# Nanobody design against a Photobacterium KTSC domain-containing protein

The binder covers one face of a helix and a neighbouring strand near the N-terminus of the target, a KTSC domain-containing protein from Photobacterium. The helix presents aromatic and aliphatic side chains, while the strand offers hydrophobic side chains and backbone hydrogen bonding. The binder is a nanobody (VHH) of 119 residues.

Target sequence: MIDWVIVSSDLIKKIGHDVTNDCLYIDFSQRDEYEVYANVSLYAFYHFSLATSIDEYYQQVIRSSYSLKH

Starting nanobody: QVQLAETGGGLVQPGGARTLSCAASESISSFLLLGWYRQAPGKPRELVAEIFIPGTTNYGDSLKGRFTISRDNAANTVNLQMNNLAPEDTALYYCNARGIRGGIPYDYWGQGTQVTVSS

Computed backbone of the complex, before any changes:
Amino acid sequence: MIDWVIVSSDLIKKIGHDVTNDCLYIDFSQRDEYEVYANVSLYAFYHFSLATSIDEYYQQVIRSSYSLKH
Amino acid sequence: QVQLAETGGGLVQPGGARTLSCAASESISSFLLLGWYRQAPGKPRELVAEIFIPGTTNYGDSLKGRFTISRDNAANTVNLQMNNLAPEDTALYYCNARGIRGGIPYDYWGQGTQVTVSS
């Protein structure tokens, strides 16, 4: 089950966490397919959800620190 | 609606110490992120300290070691201990509480408490 959080961002519509597999889902405003990142803990997900800038956190932390599963 | 009330501000001599306290109208354990920010006149609001569940703390640049954030779940307060205060620490200090409810992020701010450091 994916827990979704609606975020304030021009790039990203919402982000989701699958606690069973520790996967982060990113639903973009202008794209139909999700990005899925592996090994993202619930703690990391909350950190992302509450970031001052969702776009900067995605670019500077998510893309550089986690592996795109697909 | 969550209400946050800051106390402990006032006039402090340089080198002095002060503890700020933030009381919340609901349990502070229901929030994911609790913090203190400050704003001097004509400057942007800046992070002083934050505590993120389960207990990770972050501080603004050069404030670590002088300032300490902590939670008191029994008193339902978030506290900021400030030591070795200097005139540049003069600001309006705000309590902030953030979390996620029903998939919607929220944040709440107090009205602020003034700390003035004079020589």
């Amino acid at each position: 089950m994916i827990d979704w959080v609606i975020v304030s961002s021009d790039l990203i519509k919402k982000i989701g966490h699958d606690v069973t597999n520790d996967c982060l889902y990113i639903d973009f405003s202008q794209r139909d397919e999700y990005e899925v990142y592996a090994n993202v803990s619930l703690y990391a997900f909350y950190h992302f959800s509450l970031a001052t800038s969702i776009d900067e956190y995605y670019q500077q932390v998510i893309r550089s620190s986690y592996s795109l599963k697909h | 609606q969550v209400q946050l009330a800051e106390t402990g501000g006032g006039l402090v001599q340089p080198g002095g110490a002060r503890t700020l306290s933030c009381a919340a109208s609901e349990s502070i354990s229901s929030f994911l992120l609790l913090g203190w920010y400050r704003q001097a006149p004509g400057k942007p609001r800046e992070l002083v300290a934050e505590i993120f569940i389960p207990g990770t703390t972050n501080y603004g640049d050069s404030l670590k070691g002088r300032f300490t954030i902590s939670r008191d779940n029994a008193a339902n307060t978030v506290n900021l201990q400030m030591n070795n205060l200097a005139p540049e620490d003069t600001a309006l200090y705000y309590c902030n509480a953030r979390g996620i409810r029903g998939g919607i992020p929220y944040d709440y701010w107090g009205q602020g408490t003034q700390v003035t450091v004079s020589s």

Nothing here has been measured: all structures and all effects on binding are a model's predictions. Residues are numbered sequentially along each chain, not by an antibody scheme.

At the start, L32 in CDR1 rests against target Y46. In CDR2, F52 lies across target Y43, Y46 and H47, and P54 touches Y43. In CDR3, R98 contacts target L50 and hydrogen-bonds to its backbone, while I100 bridges target V5 and Y46. G103 forms a backbone hydrogen bond with target I6, I104 leans on the same residue, and P105 touches target V5. Each trial changes the working design, the best nanobody so far, and is compared with it.

## 1. P105V

P105, in CDR3, sits against V5 on the target strand. Valine here is predicted to be beneficial, and the change enters the working design. V105 contacts target L50 instead, and binder I100 now reaches L50 too. Removing the proline ring may let the loop gather its hydrophobic side chains around this leucine.

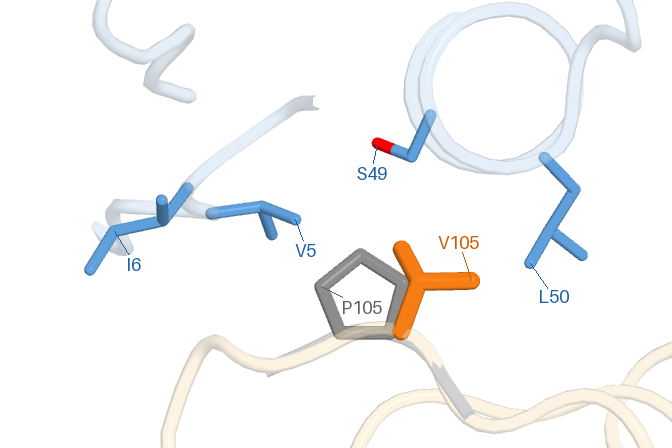
P105V, with the old side chain in gray, the new one in orange, and target V5, I6, S49 and L50 in blue. Here and below, any dashes link polar atoms that lie close in one sampled model; the text counts only contacts that most of the models share.

## 2. R98Y+G99F

In CDR3, R98 hydrogen-bonds to the backbone of target L50, and G99 only grazes that residue. Predicted affinity is much lower with the two aromatics, and the pair is dropped. The variant cannot be placed confidently on the target. Loss of the arginine's hydrogen bond and crowding near L50 are both plausible causes, which this trial cannot separate.

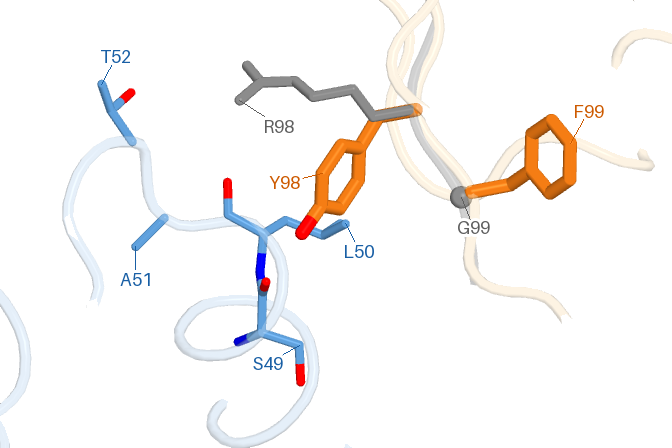
R98Y+G99F laid onto the earlier design's pose, with target S49, L50, A51 and T52.

## 3. F52L

F52, in CDR2, spans Y43, Y46 and H47 on the target helix. Leucine is predicted to be neutral, so the working design keeps phenylalanine. L52 holds on to Y43 and H47 but leaves Y46. Hydrogen bonds appear from binder E50 to target H47 and from binder R98 to target T52, while one between binder T56 and target Y43 disappears. These gains and losses seem to cancel.

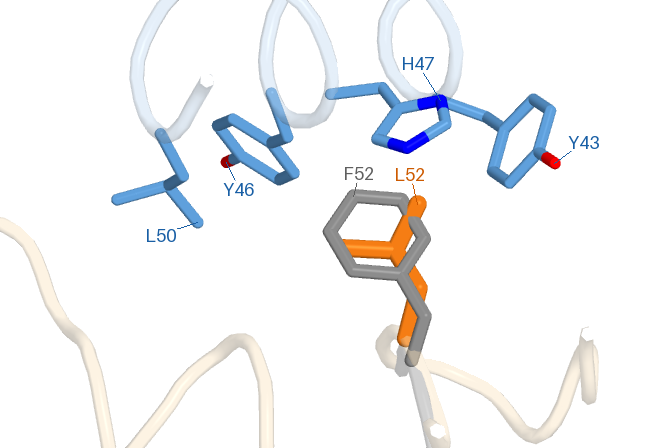
F52L beside target Y43, Y46, H47 and L50.

## 4. L32Y

L32, in CDR1, nestles against target Y46 and L50 in the working design. Tyrosine is predicted to be strongly deleterious and is not kept. No reliable pose emerges, but a reasonable inference is that the space beside the helix suits leucine and cannot take a longer, rigid ring with a polar tip.

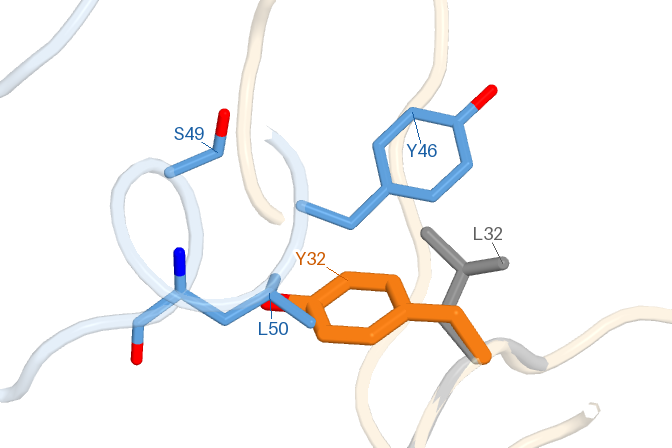
L32Y superimposed on the earlier design's pose, with target Y46, S49 and L50.

## 5. L33F+I100V

L33, in CDR1, makes only marginal contact with target L50, whereas I100, in CDR3, touches target V5, Y46 and L50. Together the changes give a far lower predicted affinity, and neither is retained. The bound arrangement becomes uncertain. Added bulk at 33, a missing methyl group at 100, or both could disturb the fit around L50.

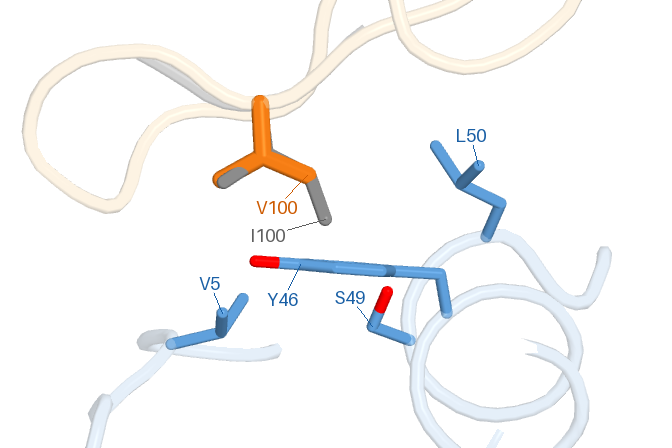
The I100V change with target V5, Y46, S49 and L50.

## 6. I100S

I100 links the target's strand, at V5, to its helix, at Y46 and L50. On its own, serine is predicted to be highly deleterious, so isoleucine stays. The model finds no convincing complex. A small polar side chain probably leaves a gap between hydrophobic surfaces that isoleucine fills.

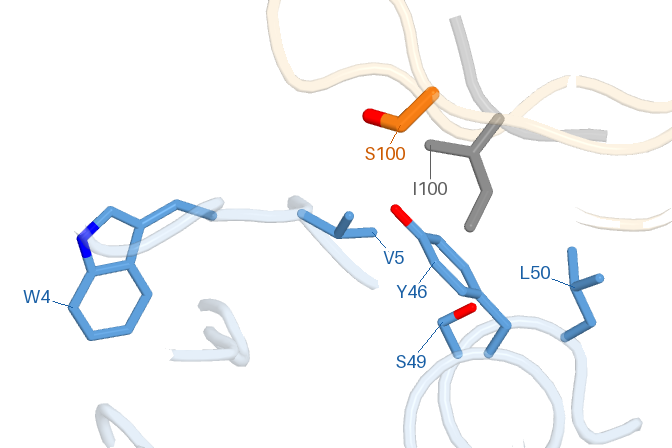
I100S among target W4, V5, Y46, S49 and L50.

## 7. G103Y

G103, in CDR3, pairs its backbone with that of target I6. Predicted affinity is lower with tyrosine, and the working design is unchanged. Y103 preserves the hydrogen bond and adds packing against I6, but binder T56 loses its bond to target Y43. Glycine may allow a loop shape that a side chain strains, so extra contact need not be a net gain.

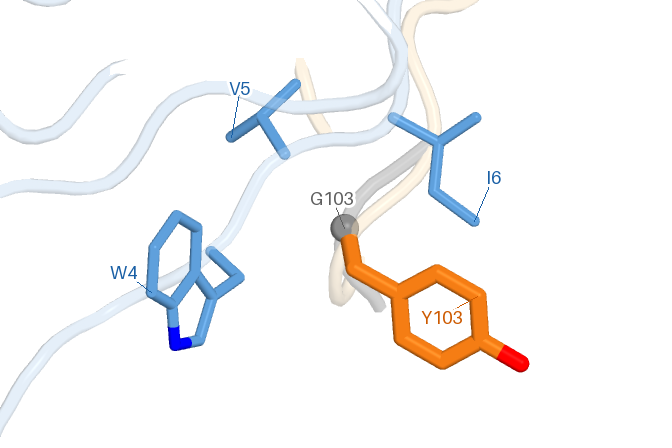
G103Y next to target W4, V5 and I6.

## 8. F52L+P54N

Both positions lie in CDR2. F52 covers target Y43, Y46 and H47, while P54 has no persistent target contact in the working design. The pair is predicted to be beneficial and is carried forward.

L52 and N54 both lie against Y43. Binder E50 gains a hydrogen bond to target H47, and binder R98 packs against target L50. Binder T56 gives up its bond to Y43, and binder I100 its contact with Y46. Since F52L alone is neutral in trial 3, the gain seems to need asparagine, by itself or together with leucine. Replacing proline may help CDR2 settle against the tyrosine ring.

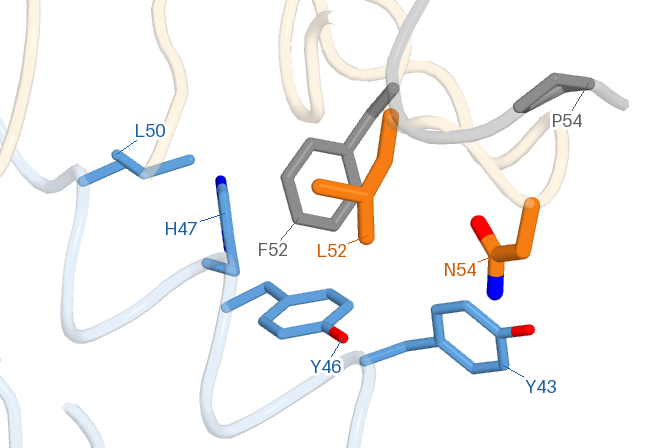
F52L+P54N with target Y43, Y46, H47 and L50.

## 9. N58Y+G103A

Binder N58, in CDR2, brushes target H47, and G103 makes the backbone hydrogen bond to target I6. This combination is predicted to be deleterious and is set aside.

The nanobody shifts on the target. Y58 meets target Y43, and A103 touches target I6, V7 and S8 without the backbone bond. Binder L33 picks up target Y46 and H47, and binder E50 bonds to Y43. However, binder I53 and N54 leave Y43, and R98 loses its bond to the target L50 backbone. The new contacts apparently fail to repay the lost ones, though neither change can be blamed alone.

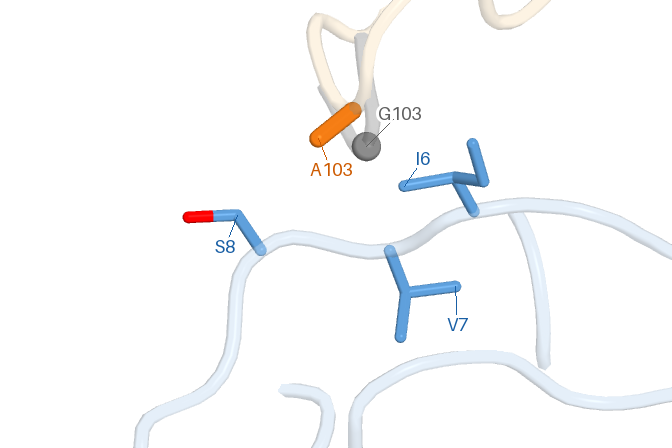
G103A with target I6, V7 and S8, the old binder laid onto the new pose.

## 10. L33Y+N54L

L33, in CDR1, now sits against target L50, and N54, in CDR2, against target Y43. Predicted affinity is much lower for this variant, which is discarded. L54 still contacts Y43, but Y33 hardly touches L50. Binder E50 loses its bond to target H47, and binder R98 its packing on L50, although binder L52 gains contact with H47 and I100 with target Y46. Looser packing around L50 is a plausible cause, but a cost from N54L cannot be excluded.

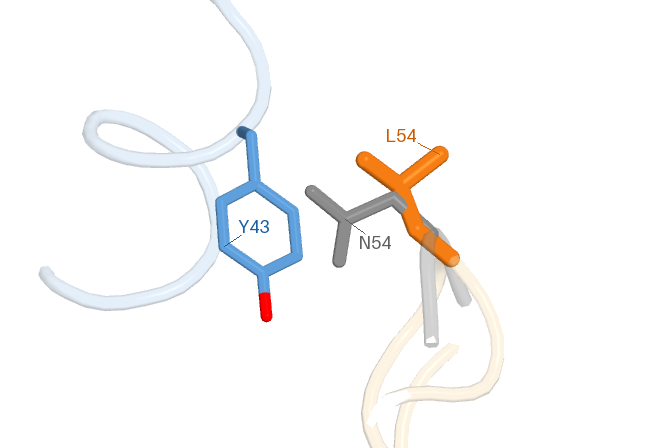
The N54L change beside target Y43.

## 11. D107I

D107 lies in CDR3 and has no lasting contact with the target. With isoleucine, predicted affinity is higher, and the change joins the working design. I107 makes no steady contact either, so the contacts do not explain the result. Replacing a charge with a β-branched hydrophobic side chain might favor the loop's bound shape.

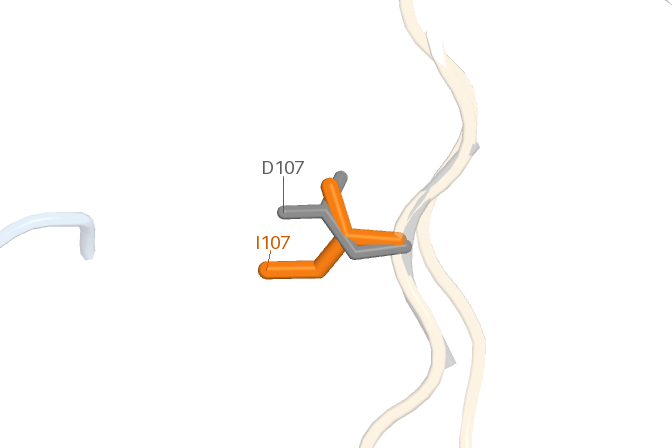
D107I, with no target residue near enough to be drawn.

## 12. L33V

L33 contributes CDR1 packing against target L50. Shortening it to valine is predicted to be severely deleterious, and leucine remains. The variant has no dependable pose. Valine branches closer to the backbone and may fall short of L50. Alongside the aromatic variants, each tested with a second change, this suggests that leucine's shape matters beyond its hydrophobicity.

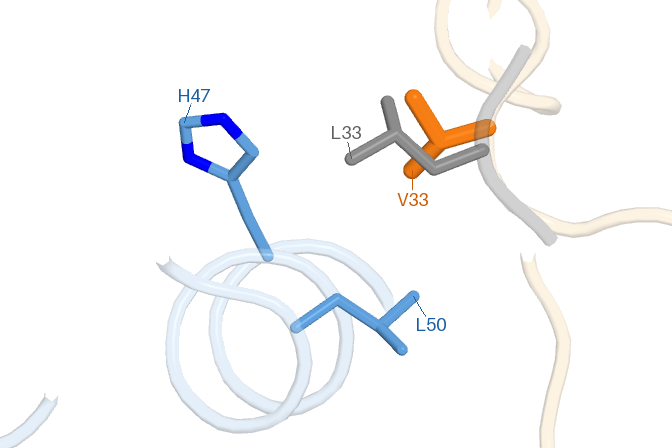
L33V with target H47 and L50.

## 13. S29F+G99T

S29, in CDR1, has no stable target contact, and G99, in CDR3, just skims target L50. The two changes are predicted to be beneficial, and both are adopted. F29 still lacks a steady contact and T99 remains at the fringe of L50, so the interface offers no clear explanation. An effect on loop conformation is possible, but it cannot be assigned to either residue.

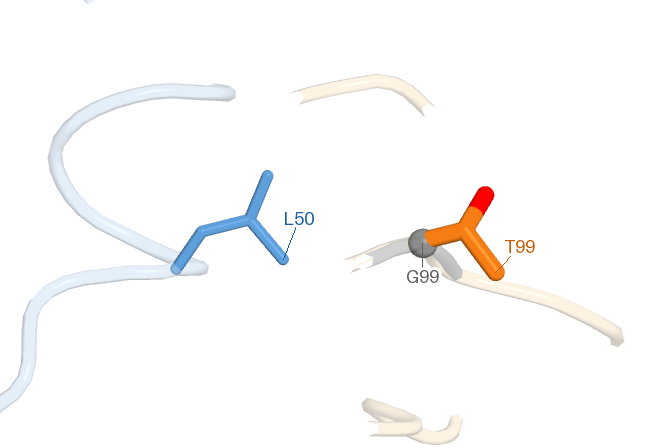
The G99T change near target L50.

## 14. I53N+I100V

I53, in CDR2, lies against target Y43 and Y46, and I100, in CDR3, against target V5 and L50. Predicted affinity is far lower, so both isoleucines stay. No trustworthy pose is obtained. Asparagine would put a polar amide where hydrocarbon meets the tyrosine rings, and valine would trim the bridge between strand and helix. I100V also appears in trial 5, but again with a partner, so its own cost is unknown.

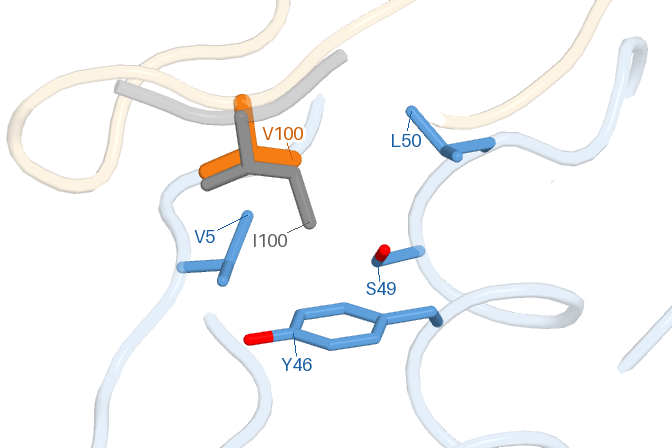
The I100V change facing target V5, Y46, S49 and L50.

## 15. R98H+G103L

In CDR3, R98 packs against target L50 and hydrogen-bonds to its backbone and to target T52, while G103 pairs with target I6. The double change is predicted to be strongly deleterious and is rejected. The model cannot settle on a binding mode. Histidine probably lacks the reach for arginine's hydrogen bonds, and leucine may distort the loop beside the strand. Either could account for the loss.

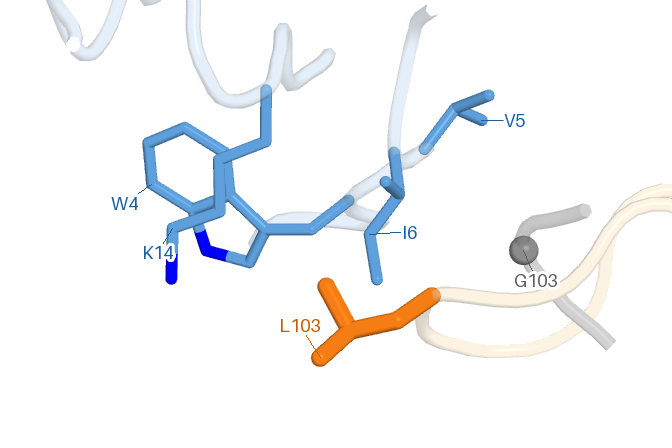
The G103L change with target W4, V5, I6 and K14.

## 16. L32Y

The change from trial 4 returns in a working design that now differs in every CDR, with L32 still against target Y46 and L50. Once more, predicted affinity is much lower, and leucine is kept. The pose is again unresolved, which suggests that the intervening changes have opened no room for tyrosine.

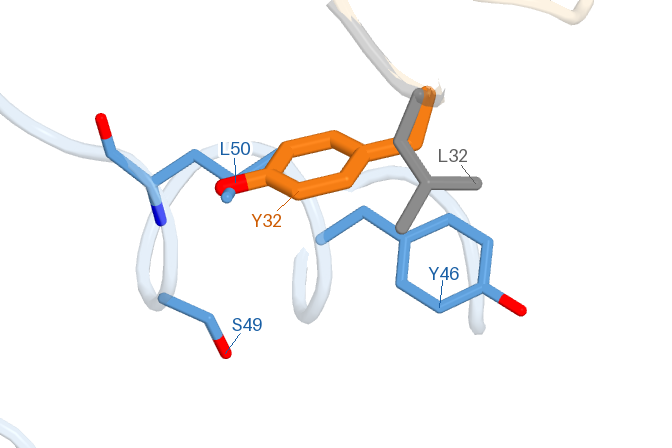
L32Y overlaid on the earlier design's pose, beside target Y46, S49 and L50.

## The final design

The best design overall is the one from trial 13, carrying S29F+F52L+P54N+G99T+P105V+D107I. Its predicted affinity is far higher than that of the starting nanobody, and its interface is modelled with confidence.

Final nanobody: QVQLAETGGGLVQPGGARTLSCAASESIFSFLLLGWYRQAPGKPRELVAEILINGTTNYGDSLKGRFTISRDNAANTVNLQMNNLAPEDTALYYCNARTIRGGIVYIYWGQGTQVTVSS

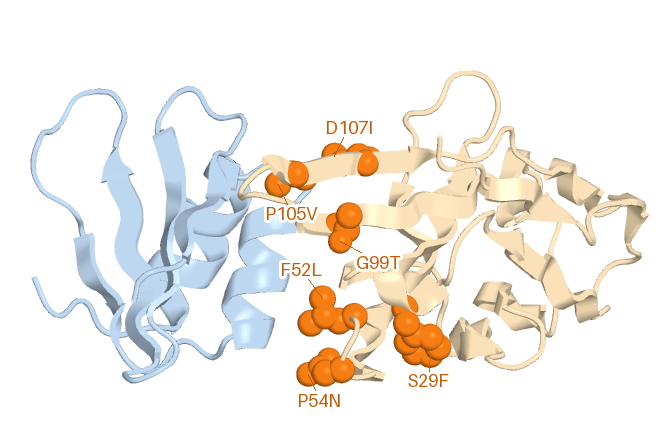
The whole final complex, with the target in pale blue, the binder in pale orange, and side chains that differ from the start as orange spheres.

## What this target wants from a binder

The predictions favor a close-fitting aliphatic cluster around target L50, built from binder L32, L33, I100 and V105. L32 also covers target Y46, and I100 reaches target V5. Beside this cluster they favor a long hydrogen-bond donor, binder R98, which engages the L50 backbone and target T52.

Along the rest of the helix, the favored design covers target Y43 with binder L52, I53 and N54, extends I53 to target Y46, and offers binder E50 as a hydrogen-bond partner for target H47. Binder position 52 accepts either leucine or phenylalanine. At the strand, the predictions prefer glycine at binder position 103, paired through its backbone with target I6, with hydrophobic I104 alongside. D107I and S29F+G99T are also favored despite adding no steady contact, so loop positions outside the main interface deserve attention.

The changes to avoid, according to the predictions, are tyrosine at binder position 32 or 103, valine at 33 and serine at 100. Aromatics at 33, replacements of R98, asparagine at 53 and valine at 100 are suspect too, although that evidence comes only from paired changes. Around target L50 above all, the predictions favor matching side-chain size and shape over simply adding hydrophobic bulk.